# Minibinder designs against single-stranded DNA-binding protein

A tryptophan, with valines and arginines nearby, marks this site on the strands of single-stranded DNA-binding protein from Pseudomonadota. The starting binder is a helical protein of 82 residues. All structures and binding effects here are computed, and none is measured.

Target sequence: MSSINRVELLGHTGADPEIRYTPDGTPVATLSIATDRYWKDKKTGEQHEDVEWTRVVLWGRLAEVAEKYLRKGSRCHIDGRLRTRKWQDKQTGQDRYATEVVGLSLILLDRRDAASEQPASASAVPPETGPDPDDDIPL

Starting binder: MSLEEQILELMGEIQDLRYDAYFPPNSDEADYELLAEAKEKLVELKRLTKKYYKENGGPSERQYNYAKNKLPAVVLKVIENQ

The tryptophan is the target's W59. Every replacement is made in the binder, and each design is compared with the baseline, the best design up to that point.

## V74I

V74, in helix 4, grazes the target's I137. With isoleucine, predicted affinity is maintained. The binder shifts and I74 brushes the target's D24 instead, so the extra carbon seems to add little. The baseline stays.

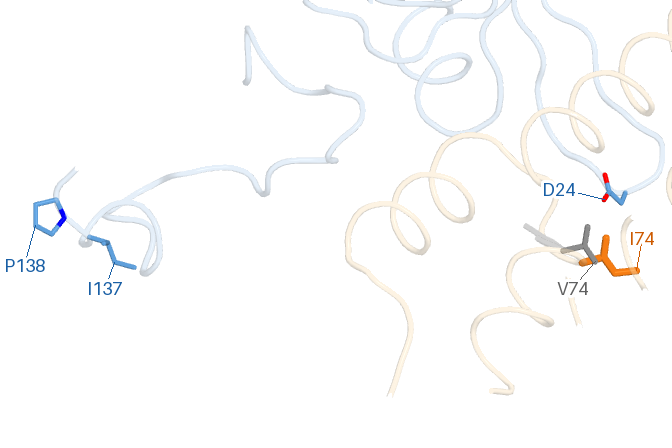
V74I near target D24, I137 and P138, with the old side chain gray, the new one orange and target residues blue. Dashes in these pictures mark polar contacts in a single prediction; a bond that most other predictions lack is treated as absent in the text.

## D16E

D16, in helix 1, forms salt bridges with the target's R81 and R83. Glutamate hurts predicted binding and is dropped. Both bridges survive, but binder Q15 loses its hydrogen bond to R81, and binder Y66 and K70 lose contacts with target L104. The longer acid may disturb how the binder sits.

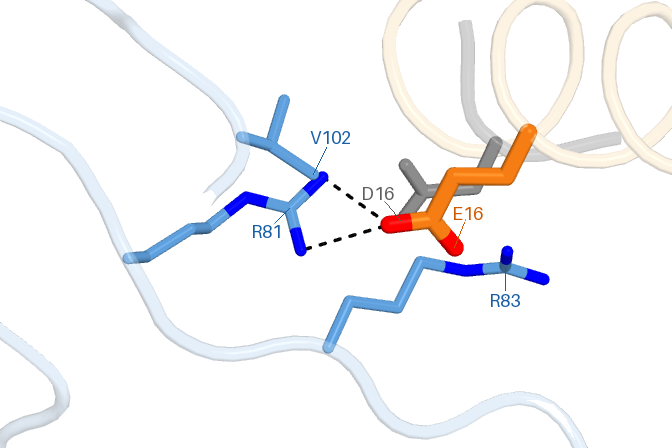
D16E with target R81, R83 and V102.

## F23W+K68M+V74I

Loop residue F23 rests on the target's R20, T22 and V28, and its backbone hydrogen-bonds to target R85. K68, in helix 3, skims target R61 and V125, while V74 grazes I137. The combination is predicted to weaken binding sharply and is dropped. No reliable binding mode emerges. V74I alone is neutral, which casts suspicion on the other two.

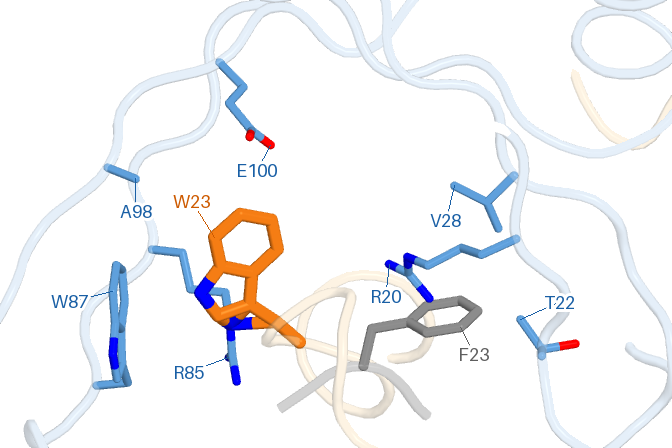
F23W among target R20, T22, V28 and R85.

## Y19D+Y22I+K77W

In helix 1, Y19 lies against the target's V28, V57, W59 and R85 and hydrogen-bonds to R20 and E100, while Y22 covers target T22 and P23. K77, in helix 4, hardly reaches target P133. Against the baseline, this is predicted to be a much poorer binder, and it is dropped. Its placement is uncertain. An aspartate facing nonpolar residues and E100 is a plausible cause, though not an isolated one.

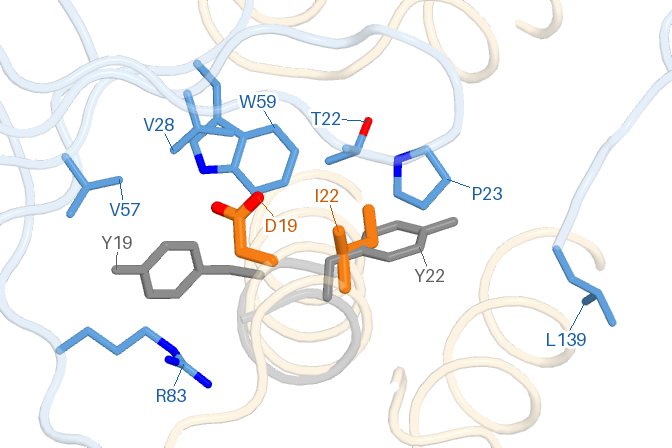
Y19D and Y22I laid onto the earlier pose, near target T22, P23, V57 and W59.

## F23W+K46R+N69L

F23 occupies its patch beside the target's V28, N69 in helix 3 leans on target L62, and K46 in helix 2 has no lasting contact. Predicted affinity worsens greatly, and the baseline stays. Again the binder cannot be placed reliably. Both F23W designs fare alike, suggesting that tryptophan is too bulky here, although each carries other replacements.

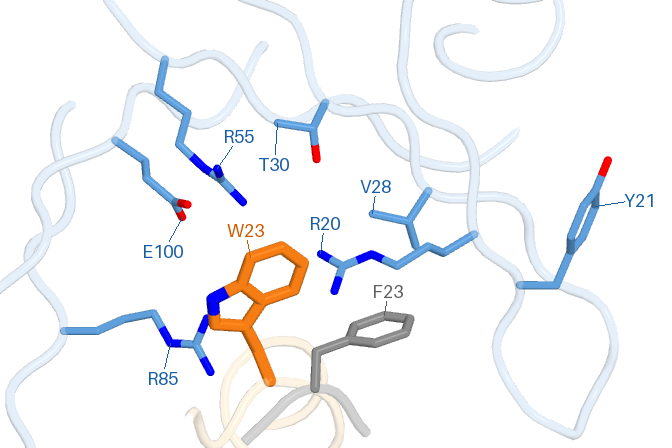
F23W laid onto the earlier pose, near target R20, V28 and R85.

## N69Q

N69 touches the target's L62. Glutamine leaves predicted binding about the same and is not kept. The longer amide also reaches target R61, apparently to little effect.

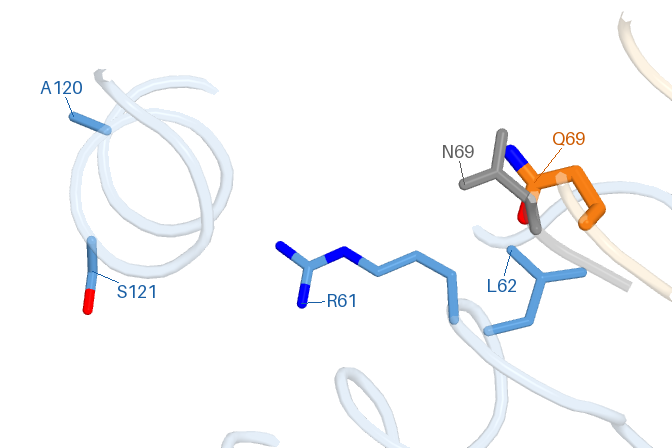
N69Q beside target R61 and L62.

## K70A

K70, in helix 3, lies against the target's L62 and L104 and hydrogen-bonds to the L104 backbone. Alanine is predicted to strengthen binding, giving a new baseline. The binder shifts, and A70 only brushes target W59, L62 and G103. Removing a long, charged side chain from these largely nonpolar surroundings may allow a better fit, even at the cost of a hydrogen bond.

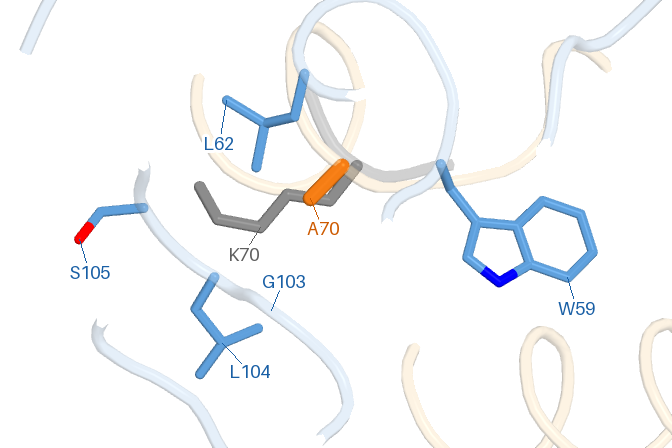
K70A near target W59, L62, G103 and L104.

## Q15L+P24Y

Q15, in helix 1, rests on the target's W59 and hydrogen-bonds to R81. Loop residue P24 grazes target R85. The pair is predicted to make a far poorer binder and is dropped. L15 keeps the W59 contact but cannot bond to R81. Y24 presses on R85 and hydrogen-bonds to target R55, and binder Y19 gains a bond to target R20. However, binder F23 loses its backbone bond to R85, and binder P25 and N26 leave target W87. Losing either the amide or the proline's hold on loop shape could be responsible.

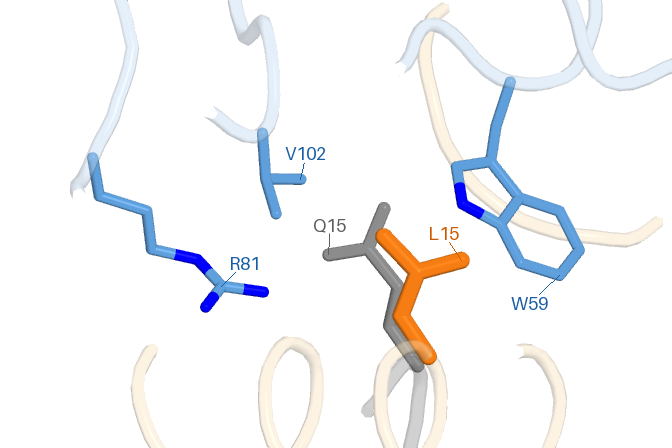
Q15L with target W59, R81 and V102.

## E5D+Y19I+Y66F

Y19 now contacts the target's V57, W59 and R85 and hydrogen-bonds to E100. Y66, in helix 3, rests on target L104, and E5, in helix 1, has no regular partner. Predicted affinity worsens, so the baseline stays. F66 keeps L104, while I19 meets W59, R85 and V102 but gives up V57 and E100. The binder shifts, bringing its Y22 and F23 onto W59 and taking Q15 off it. The missing tyrosine ring and hydroxyl at 19 are a likely cost.

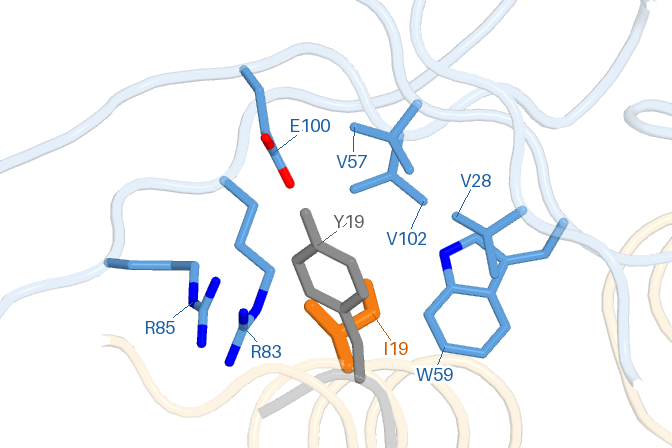
Y19I among target V57, W59, R85, E100 and V102.

## F23P+A70P

F23 sits on the target's R20, T22 and V28, and A70 brushes target W59, L62 and G103. The prolines badly hurt predicted binding and are dropped. No dependable complex results. Proline removes the ring at 23 and could distort helix 3 at 70, and these effects cannot be separated.

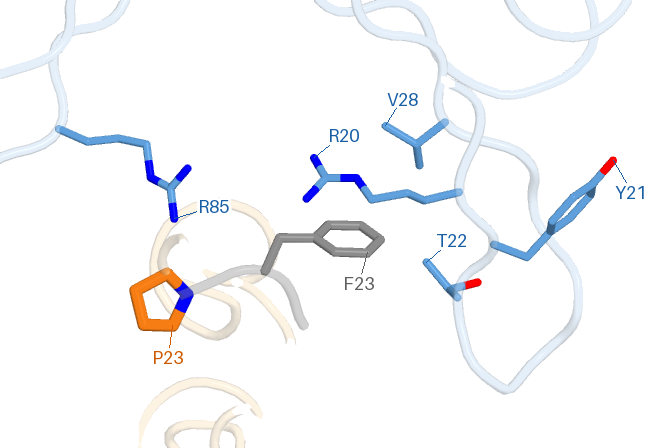
F23P laid onto the earlier pose, near target R20, T22, V28 and R85.

## F23G

F23 offers its ring to the target's V28 patch and its backbone to R85. Glycine is predicted to weaken binding severely and is dropped. This single replacement leaves the binder without a credible placement, probably by vacating the patch and loosening the loop.

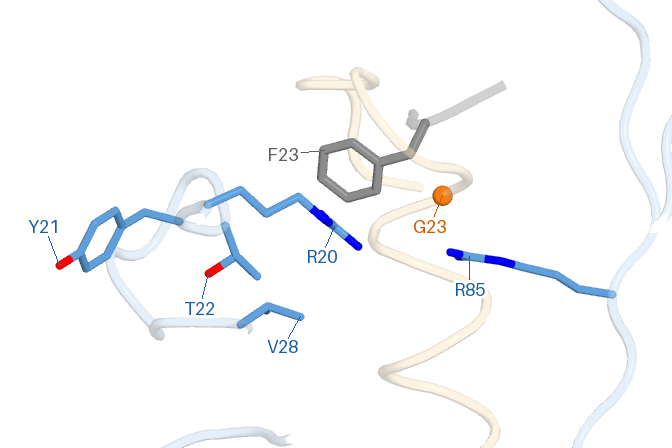
F23G with target R20, T22, V28 and R85.

## D20W+Y22M+A70M

D20, in helix 1, forms salt bridges with the target's R83 and R85. Y22 covers target T22 and P23, and A70 sits lightly by target L62. This design is predicted to bind far more poorly than the baseline and is dropped. Its binding mode is unresolved. Removing an acid from between two arginines is an obvious risk, but the methionines may contribute.

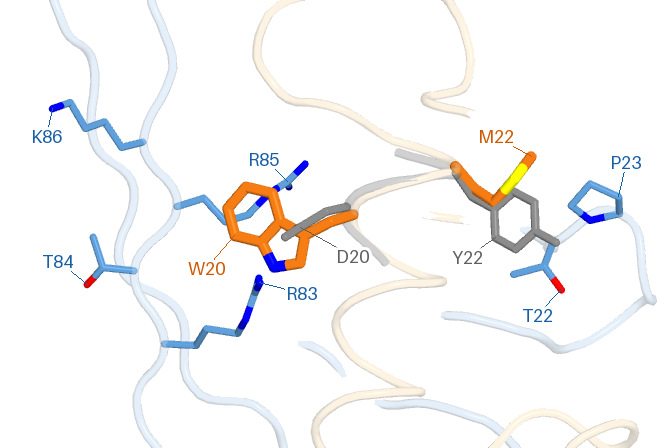
Y22M and D20W laid onto the earlier pose, near target T22, P23, R83 and R85.

## F23M

F23 spans the target's R20, T22 and V28. With methionine, predicted affinity worsens, and the baseline stays. M23 holds only V28. The binder shifts, gaining contacts with target T26 and L139 while its Q15 leaves target W59 and its N26 leaves W87. A flexible nonpolar chain seems to do only part of the ring's job.

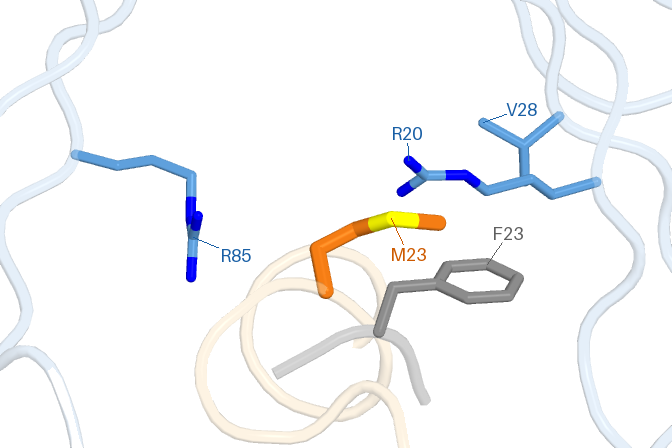
F23M with the old binder laid onto the new pose, near target R20, V28 and R85.

## E40K+G58E

Neither E40, in helix 2, nor loop residue G58 consistently touches the target. The pair helps predicted binding and joins the baseline. The new residues also stay clear of the target, although binder R18 gains a hydrogen bond to target T26. Their contacts do not explain the gain.

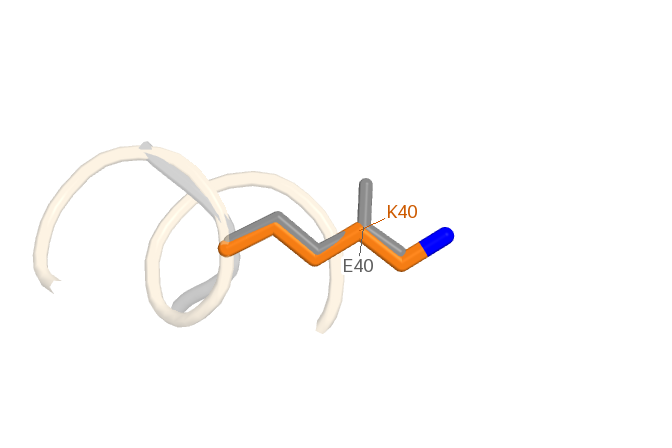
E40K with the old binder laid onto the new pose, and no target residue close enough to draw.

## D16E+R18H+F23S

D16 pairs with the target's R81 and R83, and F23 covers the V28 patch. R18, in helix 1, forms a salt bridge with target D24, hydrogen-bonds to T26 and touches W59. The combination is predicted to weaken binding greatly and is dropped. No trustworthy arrangement is found, consistent with the separate costs of D16E and of removing the F23 ring. The effect of R18H is unknown.

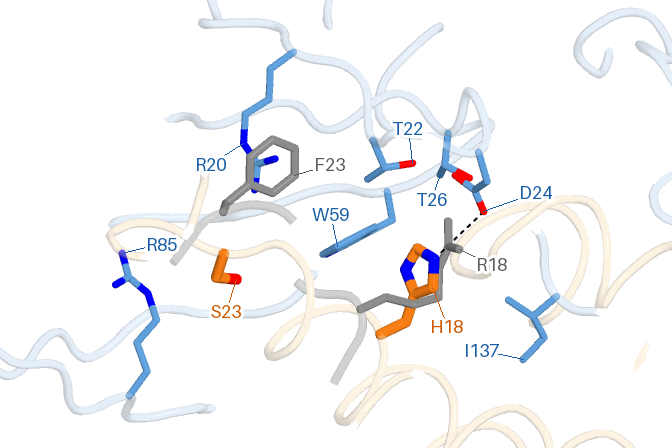
F23S and R18H near target R20, T22, D24, T26 and W59.

## M11F+R18Y+A73Y

R18 engages the target's D24, T26 and W59. M11, in helix 1, and A73, in helix 4, have no stable contacts. This design is predicted to be a better binder and becomes the baseline. F11 remains off the target and Y18 merely grazes W59. Y73, however, lies across target G25, T26 and P27 and hydrogen-bonds to T26 and E64. As the binder shifts, its N69 and V74 gain backbone bonds to target L62 and D24 respectively, and its P72 settles on W59. Y73 is the likeliest contributor, though it is never tried alone.

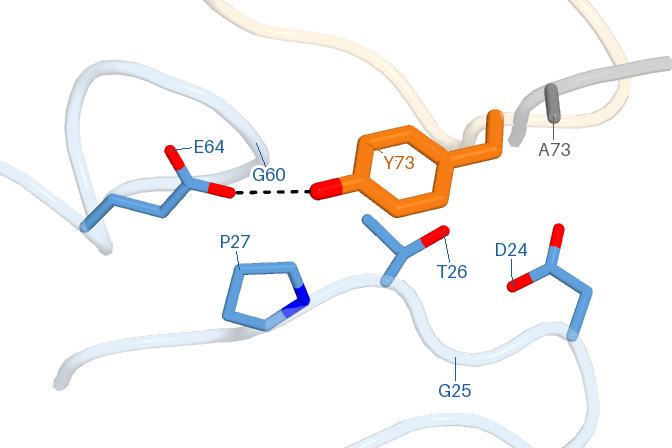
A73Y with the old binder laid onto the new pose, near target G25, T26, P27 and E64.

## L35W+I79Q

L35, in helix 2, and I79, in helix 4, make no persistent target contact in this baseline. Predicted affinity worsens markedly, and the pair is dropped. Neither new residue engages the target, yet the binder shifts and its Y19 no longer lies against target E100. The contacts explain little, and disturbed packing within the binder is one possibility.

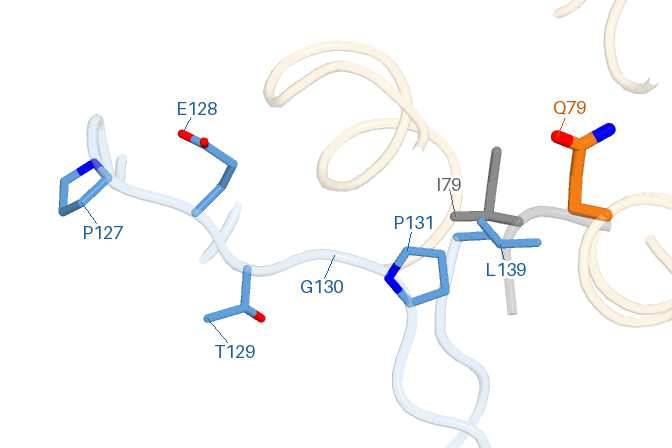
I79Q near target P127, P131 and L139.

## What this target wants

The best design carries M11F+R18Y+E40K+G58E+K70A+A73Y. It is predicted to bind far better than the start, with a confidently modelled interface.

Final binder: MSLEEQILELFGEIQDLYYDAYFPPNSDEADYELLAEAKKKLVELKRLTKKYYKENGEPSERQYNYAKNALPYVVLKVIENQ

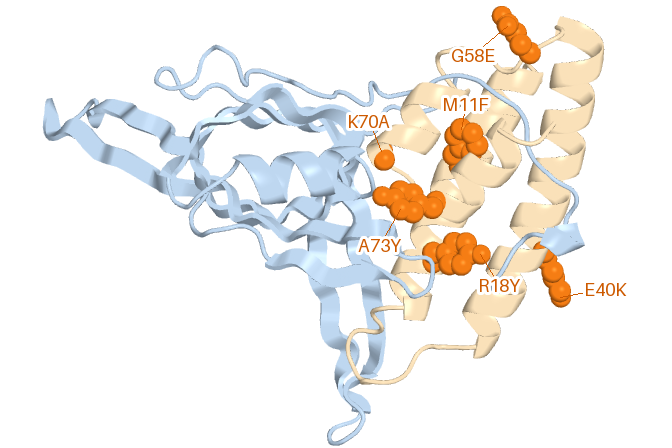
The final complex, with the target pale blue, the binder pale orange and side chains that differ from the start as orange spheres.

The predictions favor aromatic rings at the heart of the binder's interface: F23 on the target's R20, T22 and V28, and Y19 on V57, W59 and R85 with its hydroxyl available to E100. The evidence is strongest for F23, where glycine and methionine each lose ground alone.

They also favor short acids, binder D16 and D20, facing the target's R81, R83 and R85, with an amide at binder 15 between W59 and R81. The binder loop is best left intact, with P25 and N26 on target W87. On the other flank, the preferred design has a small residue at binder 70 and a tyrosine at 73 reaching target T26 and E64.

The models argue against replacing F23, lengthening D16 or restoring lysine at 70. Combined replacements also caution against stripping the ring from 19 or the charge from 20, and against assuming that residues away from the target are free to change.